Target, annotated as an MHC class I antigen from Bacteroidales: MEPRYVIILDFCIGVLNIIRLTDEEVKESEQYNDFEEYLSTWENKYGFRLNNCQWMTTENLNVYWYENGQEVSREQF

Starting antibody Fv, numbered sequentially along its heavy (H:) and light (L:) chains, with target residues left unprefixed: VH: QVQLQQSGPGLVKPSGTLSLTCAVSGASVTDANTWSWVRQSPGRGLEWIGGINSGRTTYYSPSLKSRVTMSVDQPKNQFSLHLTSVTAADTAVYYCARQRGYRQYWGQGTLVTVSS VL: DIQLTQSPSSLSVSVGDRVTITCRASQAIFDTLAWYQQKPGKAPKLLLYAADFLESGVPSRFSGSGSGTDFTLTISSLQPEDFATYYCQHVGAKTFFGGGTKVEIK

Predicted structure:
């Protein structure tokens, strides 16, 4: 599966990063032994500490917001 | 570039309410940040007062919790501090601050003196 | 809640000296510690964040180390502009500051 989106939860500071990779970045990631090694080069650029993070990649991404078991818009959340 | 501009009176009478406002430009006050207040007095150093994050959680310093209220005014793109029942011990320079990830950005500071 | 204890509270040093300031957290905080420099009449200036990341524009003579509970700020060769008060800060759901370390000219 192509890593088009990477989701990074920095749980030490409560930050969720959602990053869409460019075609160039997807190709660049393939130069590394694994995606985690590639992602570790982004710490300074995005301001996260990978050791403080859980992360995952996906080809498609949708975000849904819920409060009290009911879907709300991002603005209402 | 995000900027923080503080306003509010520099003199408050004892037992009164200290009220300060921080105007945000270059970003929305509803953006994913923590909006906070910090004060500094000559004898106490830096003291965090409280913060409001984008998840709508407000945290206050335990020592000030009974007297402090913070709020966001979205239409004016501002956030505010209210500290009640002030005494001379509340005389300090007050800073508003924006926390973005691991970084903190500070307003210019406002000296508030509590004196009759 | 987290208490940060800085040591020493002050030191008297000469230009060119290696300066070491420590900050101890009352419980483990990973590397969520920042260091600030403050000069009289000014807001604190961020030096390092996440224990050892150098803020843009900060000279490389400043470095940080530590994780968990014990953290260190080092100035490898003190310059005249480095006489100031230094604070550690933990950032989490709540924020806590150390008591400060005043670095003075000998």
């Amino acid at each position: 599966m192509e890593p088009r989106y990477v989701i990074i939860l920095d749980f030490c500071i409560g930050v969720l990063n959602i990053i869409r990779l460019t075609d160039e970045e997807v190709k660049e990631s393939e130069q590394y032994n694994d995606f985690e090694e590639y992602l570790s080069t982004w710490e300074n650029k995005y301001g996260f500490r990978l050791n403080n993070c859980q992360w995952m990649t996906t080809e498609n991404l949708n975000v849904y917001w819920y409060e009290n078991g009911q879907e709300v818009s991002r603005e209402q959340f | 570039q995000v900027q923080l501009q503080q306003s509010g009176p520099g003199l408050v009478k004892p037992s009164g309410t200290l009220s300060l406002t921080c105007a945000v430009s270059g970003a929305s006050v509803t953006d994913a940040n923590t909006w906070s207040w910090v004060r500094q007095s000559p004898g106490r150093g830096l003291e965090w007062i409280g913060g409001i994050n984008s998840g709508r959680t407000t945290y206050y310093s335990p020592s000030l919790k009974s007297r402090v209220t913070m709020s966001v005014d979205q239409p004016k793109n501002q956030f505010s501090l209210h500290l009640t029942s002030v005494t001379a011990a509340d005389t300090a320079v007050y800073y508003c601050a924006r926390q973005r990830g691991y970084r903190q950005y500070w307003g210019q500071g406002t000296l508030v003196t509590v004196s009759s | 809640d987290i208490q940060l204890t800085q040591s020493p509270s002050s030191l008297s040093v000469s230009v060119g000296d290696r300066v070491t300031i420590t900050c101890r957290a009352s419980q483990a905080i990973f590397d969520t510690l920042a260091w600030y420099q403050q000069k009289p009449g000014k807001a604190p200036k961020l030096l390092l964040y996440a224990a050892d990341f150098l803020e843009s524009g900060v000279p490389s003579r400043f470095s940080g180390s530590g994780s968990g509970t014990d953290f260190t700020l080092t100035i490898s060769s003190l310059q005249p502009e480095d006489f100031a008060t230094y604070y550690c800060q933990h950032v989490g759901a709540k924020t806590f500051f150390g008591g400060g370390t005043k670095v003075e000219i000998k």

All structures and outcomes here are computed predictions, and none comes from an experiment.

## Design 1

The first replacements are H:Y102→S + H:R103→Y + L:D31→E. H:Y102, in CDR-H3, hydrogen-bonds to D10 and N52 and lies against D10, I13 and R49. H:R103 grazes N44, while L:D31, in CDR-L1, forms a salt bridge with R49 and a hydrogen bond to N52.

The result is a predicted loss, so the starting Fv remains the working design. The variant cannot be placed reliably, leaving no new contacts to read. Serine is probably too short to do the tyrosine's job.

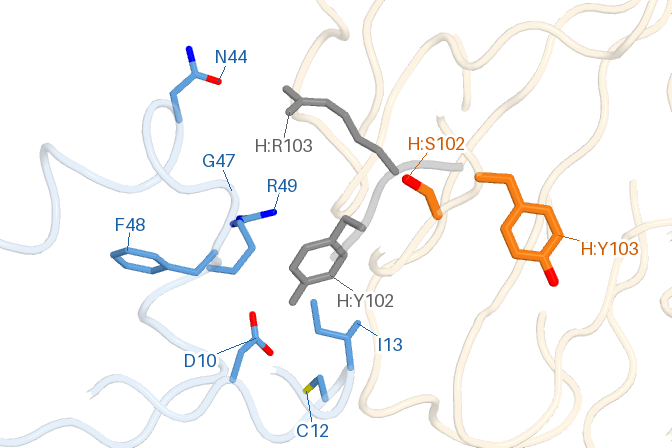
H:Y102→S and H:R103→Y near D10, I13, N44 and R49, overlaid on the earlier pose, with old side chains gray, new ones orange and target residues blue. Dashes in these pictures mark polar contacts in a single prediction; the text counts only contacts that most of the models share.

## Design 2

Next comes H:G101→D + H:Y102→W + L:T32→R + L:A50→V. Beside the tyrosine, H:G101 brushes I13 and V15. L:T32 rests on C12, and L:A50, in CDR-L2, sits against R49 and hydrogen-bonds to it through the backbone.

A large predicted loss follows, with no dependable pose. All four side chains grow, so crowding is plausible.

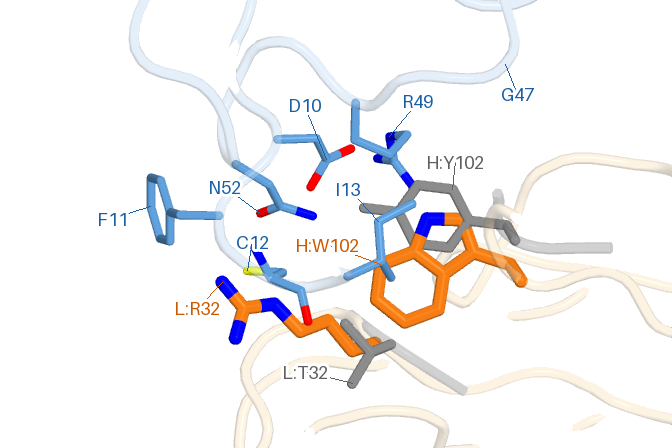
H:Y102→W and L:T32→R overlaid on the earlier pose, with D10, C12, I13 and R49.

## Design 3

H:G101→V + H:Y102→L + L:A50→Y changes the glycine near V15, the tyrosine at D10 and the alanine against R49.

This is a predicted loss, and the docking is uncertain. Leucine cannot hydrogen-bond to D10, and tyrosine may be too bulky for the alanine's place.

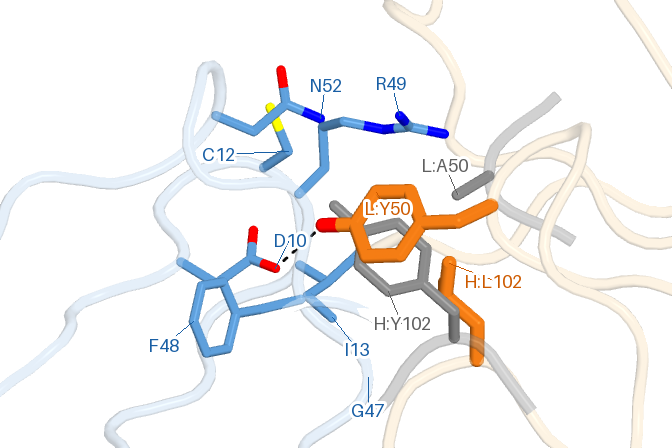
L:A50→Y and H:Y102→L with D10, I13, R49 and N52.

## Design 4

H:Y102→R + L:F30→L replaces the tyrosine at D10 and I13 along with a CDR-L1 phenylalanine that covers F11 and C12.

The prediction is essentially unchanged, and the working design stays. H:R102 forms a salt bridge with D10, lies along I13 and hydrogen-bonds to the G47 backbone, while L:L30 keeps only C12. Arginine seems a workable substitute because it offers both a long nonpolar stem and a partner for the carboxylate.

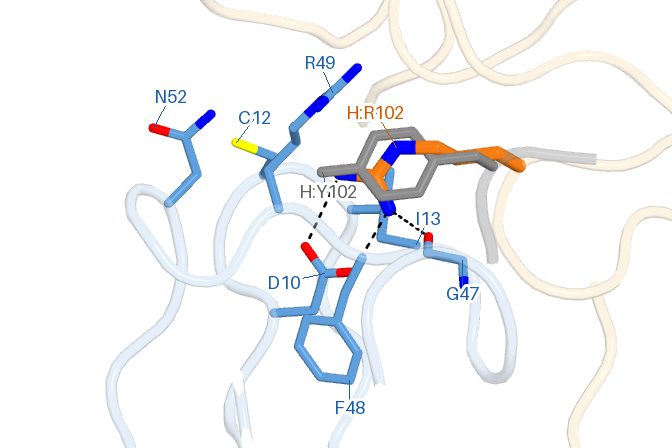
H:Y102→R with D10, I13 and G47.

## Design 5

In H:R103→Y + L:D31→A + L:G92→F, the aspartate is the residue that holds R49 and N52. H:R103 only skims N44, as L:G92 in CDR-L3 does C12.

The predicted loss is large, and no trustworthy pose emerges. Alanine gives up the aspartate's polar contacts, though either new ring could also be responsible.

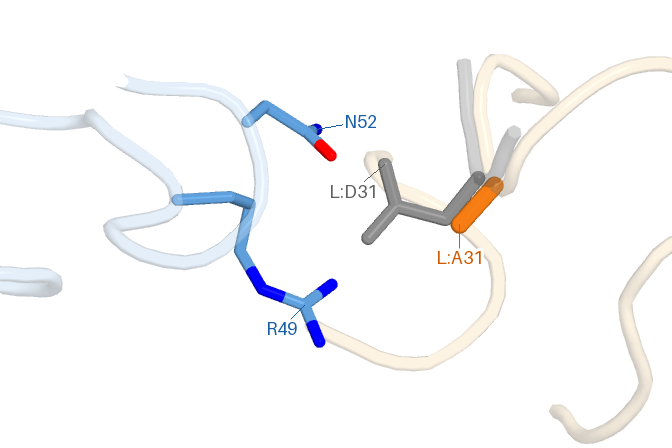
L:D31→A overlaid on the earlier pose, with R49 and N52.

## Design 6

L:F30→R + L:D31→S + L:Y49→L + L:A50→K alters the ring on F11 and C12, two partners of R49, and the framework tyrosine that hydrogen-bonds to N44.

Here too there is a large predicted loss, with the binder's position unresolved. Removing an acid and adding a lysine beside R49 may make the surroundings too positive for that arginine.

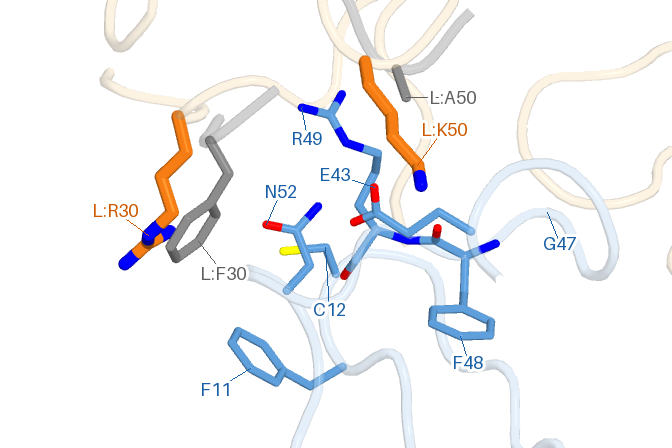
L:F30→R and L:A50→K overlaid on the earlier pose, with F11, C12, R49 and N52.

## Design 7

L:F30→S + L:T32→Y + L:D52→W changes the CDR-L1 residues against C12 and the CDR-L2 aspartate that also forms a salt bridge with R49.

The combination brings a predicted loss and no reliable pose. Tryptophan cannot balance the charge of R49, and tyrosine may not fit where threonine meets C12.

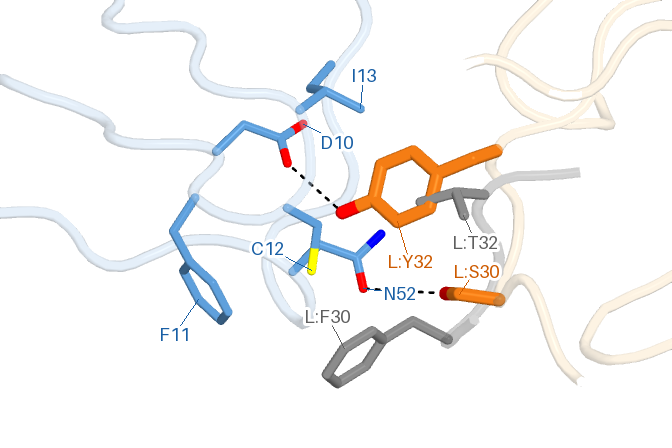
L:T32→Y and L:F30→S with F11, C12 and I13.

## Design 8

The replacements are H:R56→K + L:Y49→F + L:A50→G + L:F53→Y. H:R56, in CDR-H2, pairs with E67, hydrogen-bonds to the Q76 and F77 backbone and leans on F77. L:Y49 bonds to N44, L:A50 meets R49, and L:F53 lies against E43 and R49.

There is no clear predicted gain or loss, and nothing is carried forward. H:K56 keeps Q76 and F77 but drops E67. L:F49 trades N44 for G47, F48 and R49, L:G50 retains the backbone bond, and L:Y53 adds N44. These conservative changes appear to redistribute contacts to little net effect.

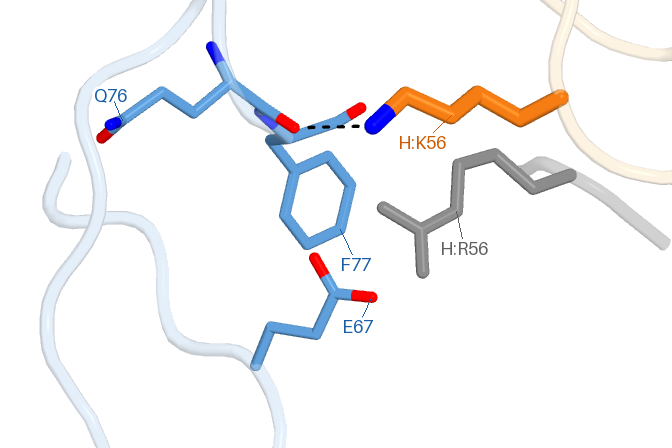
H:R56→K with E67, Q76 and F77.

## Design 9

H:R56→S + H:Y102→A shortens the arginine that reaches E67 and F77 and the tyrosine that spans D10 and I13.

A large predicted loss results, and the model finds no convincing placement. Trimming both probably leaves the heavy chain little hold on the target, although their shares cannot be separated.

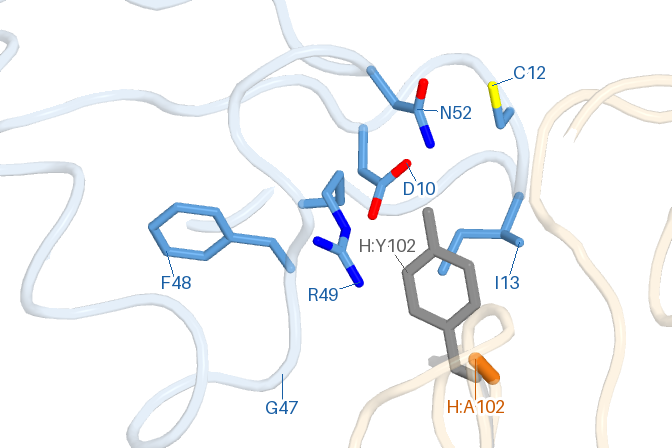
H:Y102→A with D10, I13, R49 and N52.

## Design 10

H:Y102→V + L:T32→Y + L:F53→D affects the contacts with D10 and I13, with C12, and with E43 and R49, respectively.

This also gives a large predicted loss without a credible pose. Valine lacks the tyrosine's reach, and the aspartate removes a ring from R49 while potentially repelling E43.

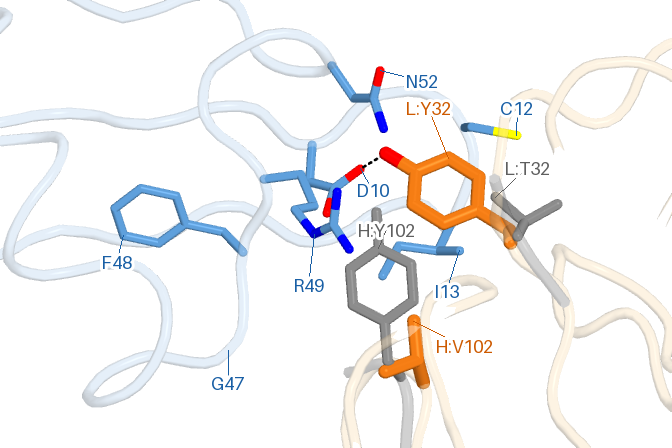
H:Y102→V and L:T32→Y with D10, C12 and I13.

## Design 11

H:Y102→F + L:F30→V + L:F53→L takes the hydroxyl from the tyrosine at D10 and shrinks the rings that meet F11 and C12, and E43 and R49.

The prediction holds level, so the working design stands. H:F102 keeps only I13, L:V30 has no stable contact, and L:L53 keeps R49. Meanwhile H:R100 gains hydrogen bonds to N17 and the Y46 backbone, and H:R103 to the N44 backbone. These may compensate, and the tyrosine's hydroxyl seems dispensable in this setting.

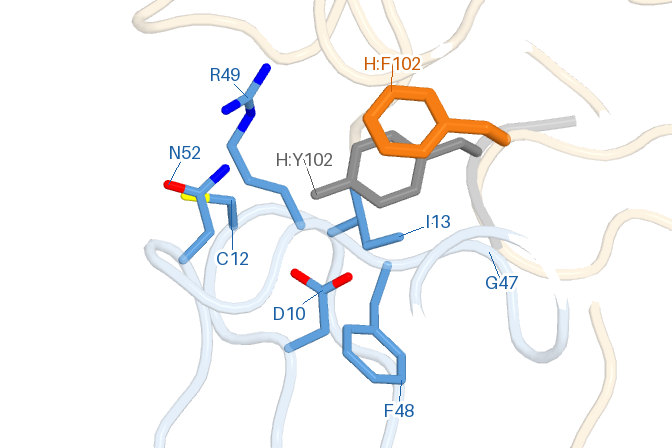
H:Y102→F with D10, I13 and N52.

## Design 12

H:Y102→M + L:D52→W replaces the tyrosine over D10 and I13 and one of the acids paired with R49.

The outcome is a predicted loss, with the pose in doubt. L:D52→W also featured in design 7, which hints that the salt bridge matters, but methionine may be a poor stand-in for the ring as well.

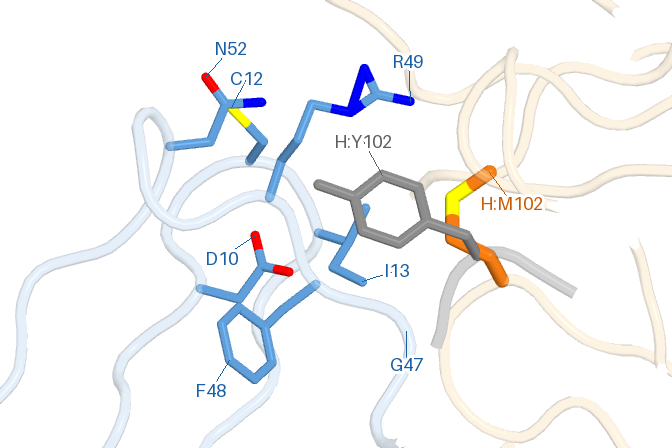
H:Y102→M with D10, I13 and R49.

## Design 13

L:D31→E + L:A50→N lengthens the acid that binds R49 and N52 and puts an amide on the alanine beside R49.

This yields a predicted gain and becomes the working design. L:E31 keeps the N52 hydrogen bond and now lies along R49 without the salt bridge. L:N50 preserves the alanine's contacts. L:F53 extends onto G47 and F48, while H:Y102 lets go of R49 and N52. The light chain may seat better on the G47–R49 loop, though neither replacement can be credited alone. Glutamate's presence here also suggests that design 1 suffered from its heavy-chain changes.

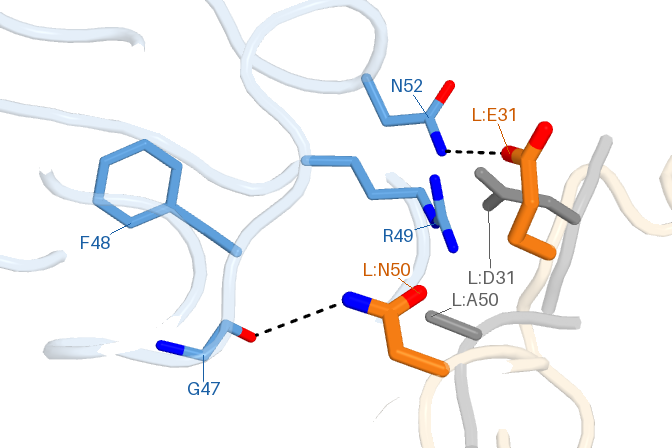
L:D31→E and L:A50→N with G47, F48, R49 and N52.

## Design 14

H:G55→S + L:E31→Y + L:N50→A changes a CDR-H2 glycine with no stable contact, the glutamate at R49 and N52, and the asparagine against R49.

A predicted loss leaves design 13 in place. L:Y31 touches R49 and N51 and makes a backbone hydrogen bond with N52, L:A50 still holds R49, and H:S55 stays clear of the target. Some starting contacts return, but L:F53 leaves G47 and F48, and H:R56 loses E67. The poorer coverage of the loop and the missing acid near R49 are both plausible causes.

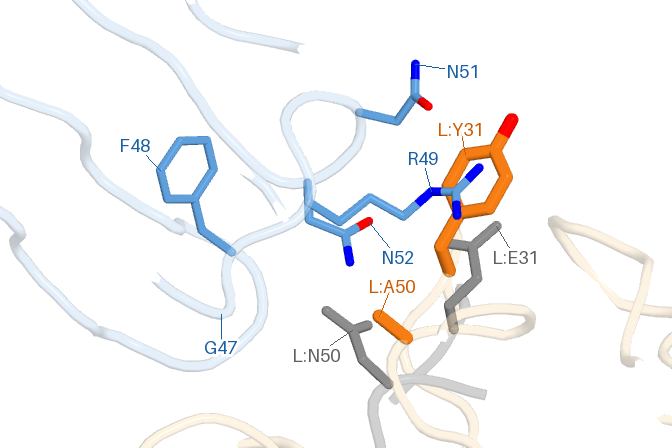
L:E31→Y and L:N50→A with R49, N51 and N52.

## Design 15

The next set is H:G101→K + L:F30→R + L:F53→Y + L:K94→I. H:G101 has only glancing contact with I13 and V15. L:F30 now rests on C12 and N52, L:F53 covers E43 and G47–R49, and L:K94 has no lasting contact.

Together they give a predicted gain, and all four enter the working design. H:K101 runs along V15 and hydrogen-bonds to N17 and the Y46 backbone. L:R30 lies on F11 and bonds to N52, and L:Y53 keeps the ring's contacts while adding a hydrogen bond to the F48 backbone. L:I94 remains off the interface. The likely benefit comes from side chains that combine nonpolar contact with a polar tip.

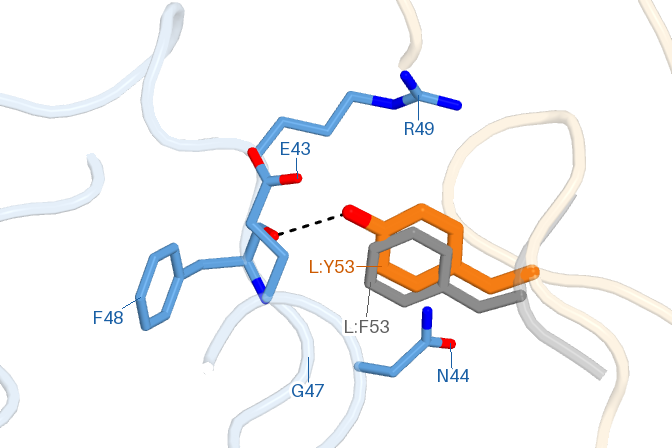
L:F53→Y with E43, G47, F48 and R49.

## Design 16

In H:N53→D + H:R56→P + H:R100→H, only H:R56 has steady contacts, lying against F77 and hydrogen-bonding to the Q76 and F77 backbone.

The result is a predicted gain, and this becomes the working design. H:P56 merely grazes F77, and neither H:D53 nor H:H100 engages the target. Elsewhere H:S54 gains a backbone hydrogen bond with R74, and L:V91 meets I13. The replaced residues' own contacts do not explain the gain, which may reflect altered loop shape or reduced positive charge.

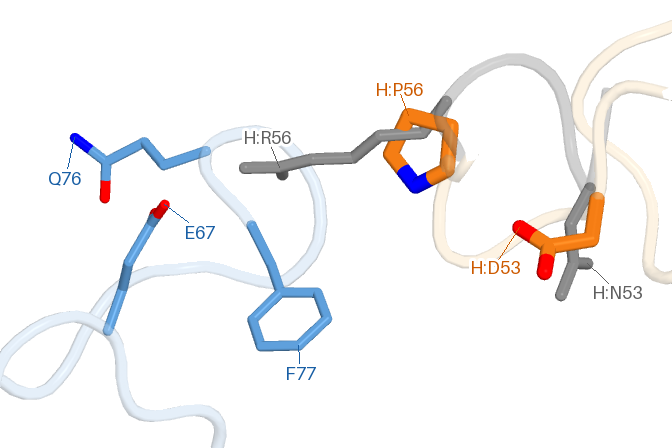
H:R56→P and H:N53→D with E67, Q76 and F77.

## What the predictions favor

Design 16 is the best overall, with a confidently modelled interface and a large predicted gain over the start. It combines H:N53→D + H:R56→P + H:R100→H + H:G101→K + L:F30→R + L:D31→E + L:A50→N + L:F53→Y + L:K94→I.

Final sequence: VH: QVQLQQSGPGLVKPSGTLSLTCAVSGASVTDANTWSWVRQSPGRGLEWIGGIDSGPTTYYSPSLKSRVTMSVDQPKNQFSLHLTSVTAADTAVYYCARQHKYRQYWGQGTLVTVSS VL: DIQLTQSPSSLSVSVGDRVTITCRASQAIRETLAWYQQKPGKAPKLLLYNADYLESGVPSRFSGSGSGTDFTLTISSLQPEDFATYYCQHVGAITFFGGGTKVEIK

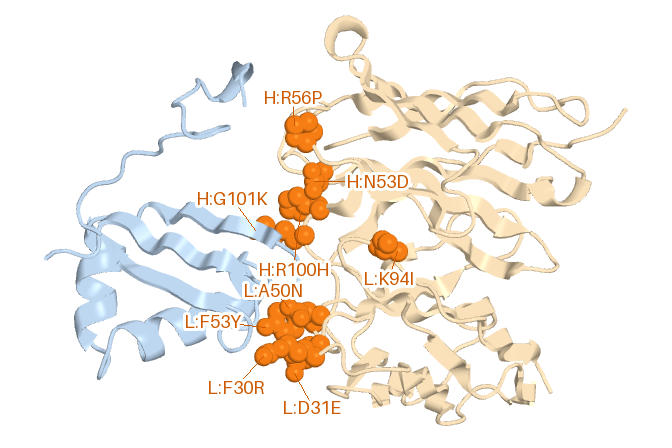
The final complex, with the target pale blue, the binder pale orange and side chains that differ from the start as orange spheres.

Because the replacements always came in groups, the preferences at single positions are inferences. Around the target's G47–R49 loop and N52, the predictions favor an acid at L:52 to pair with R49, glutamate at L:31, a compact residue such as asparagine at L:50, and tyrosine at L:53 to cover the loop and bond to its backbone.

Along D10–I13, they favor tyrosine at H:102, with phenylalanine or arginine tolerated, and modest side chains at L:32 and L:91 against C12 and I13. Long side chains with hydrogen-bonding tips suit L:30, by F11 and N52, and H:101, by V15 and N17. CDR-H2 can give up its arginine at H:56, and in the final design it meets R74 through the backbone of H:S54.

The changes to avoid are those that appear only alongside predicted losses: small or aliphatic residues or tryptophan at H:102, bulky ones at L:32, valine, tyrosine or lysine at L:50, and removal of the acid at L:31 or L:52.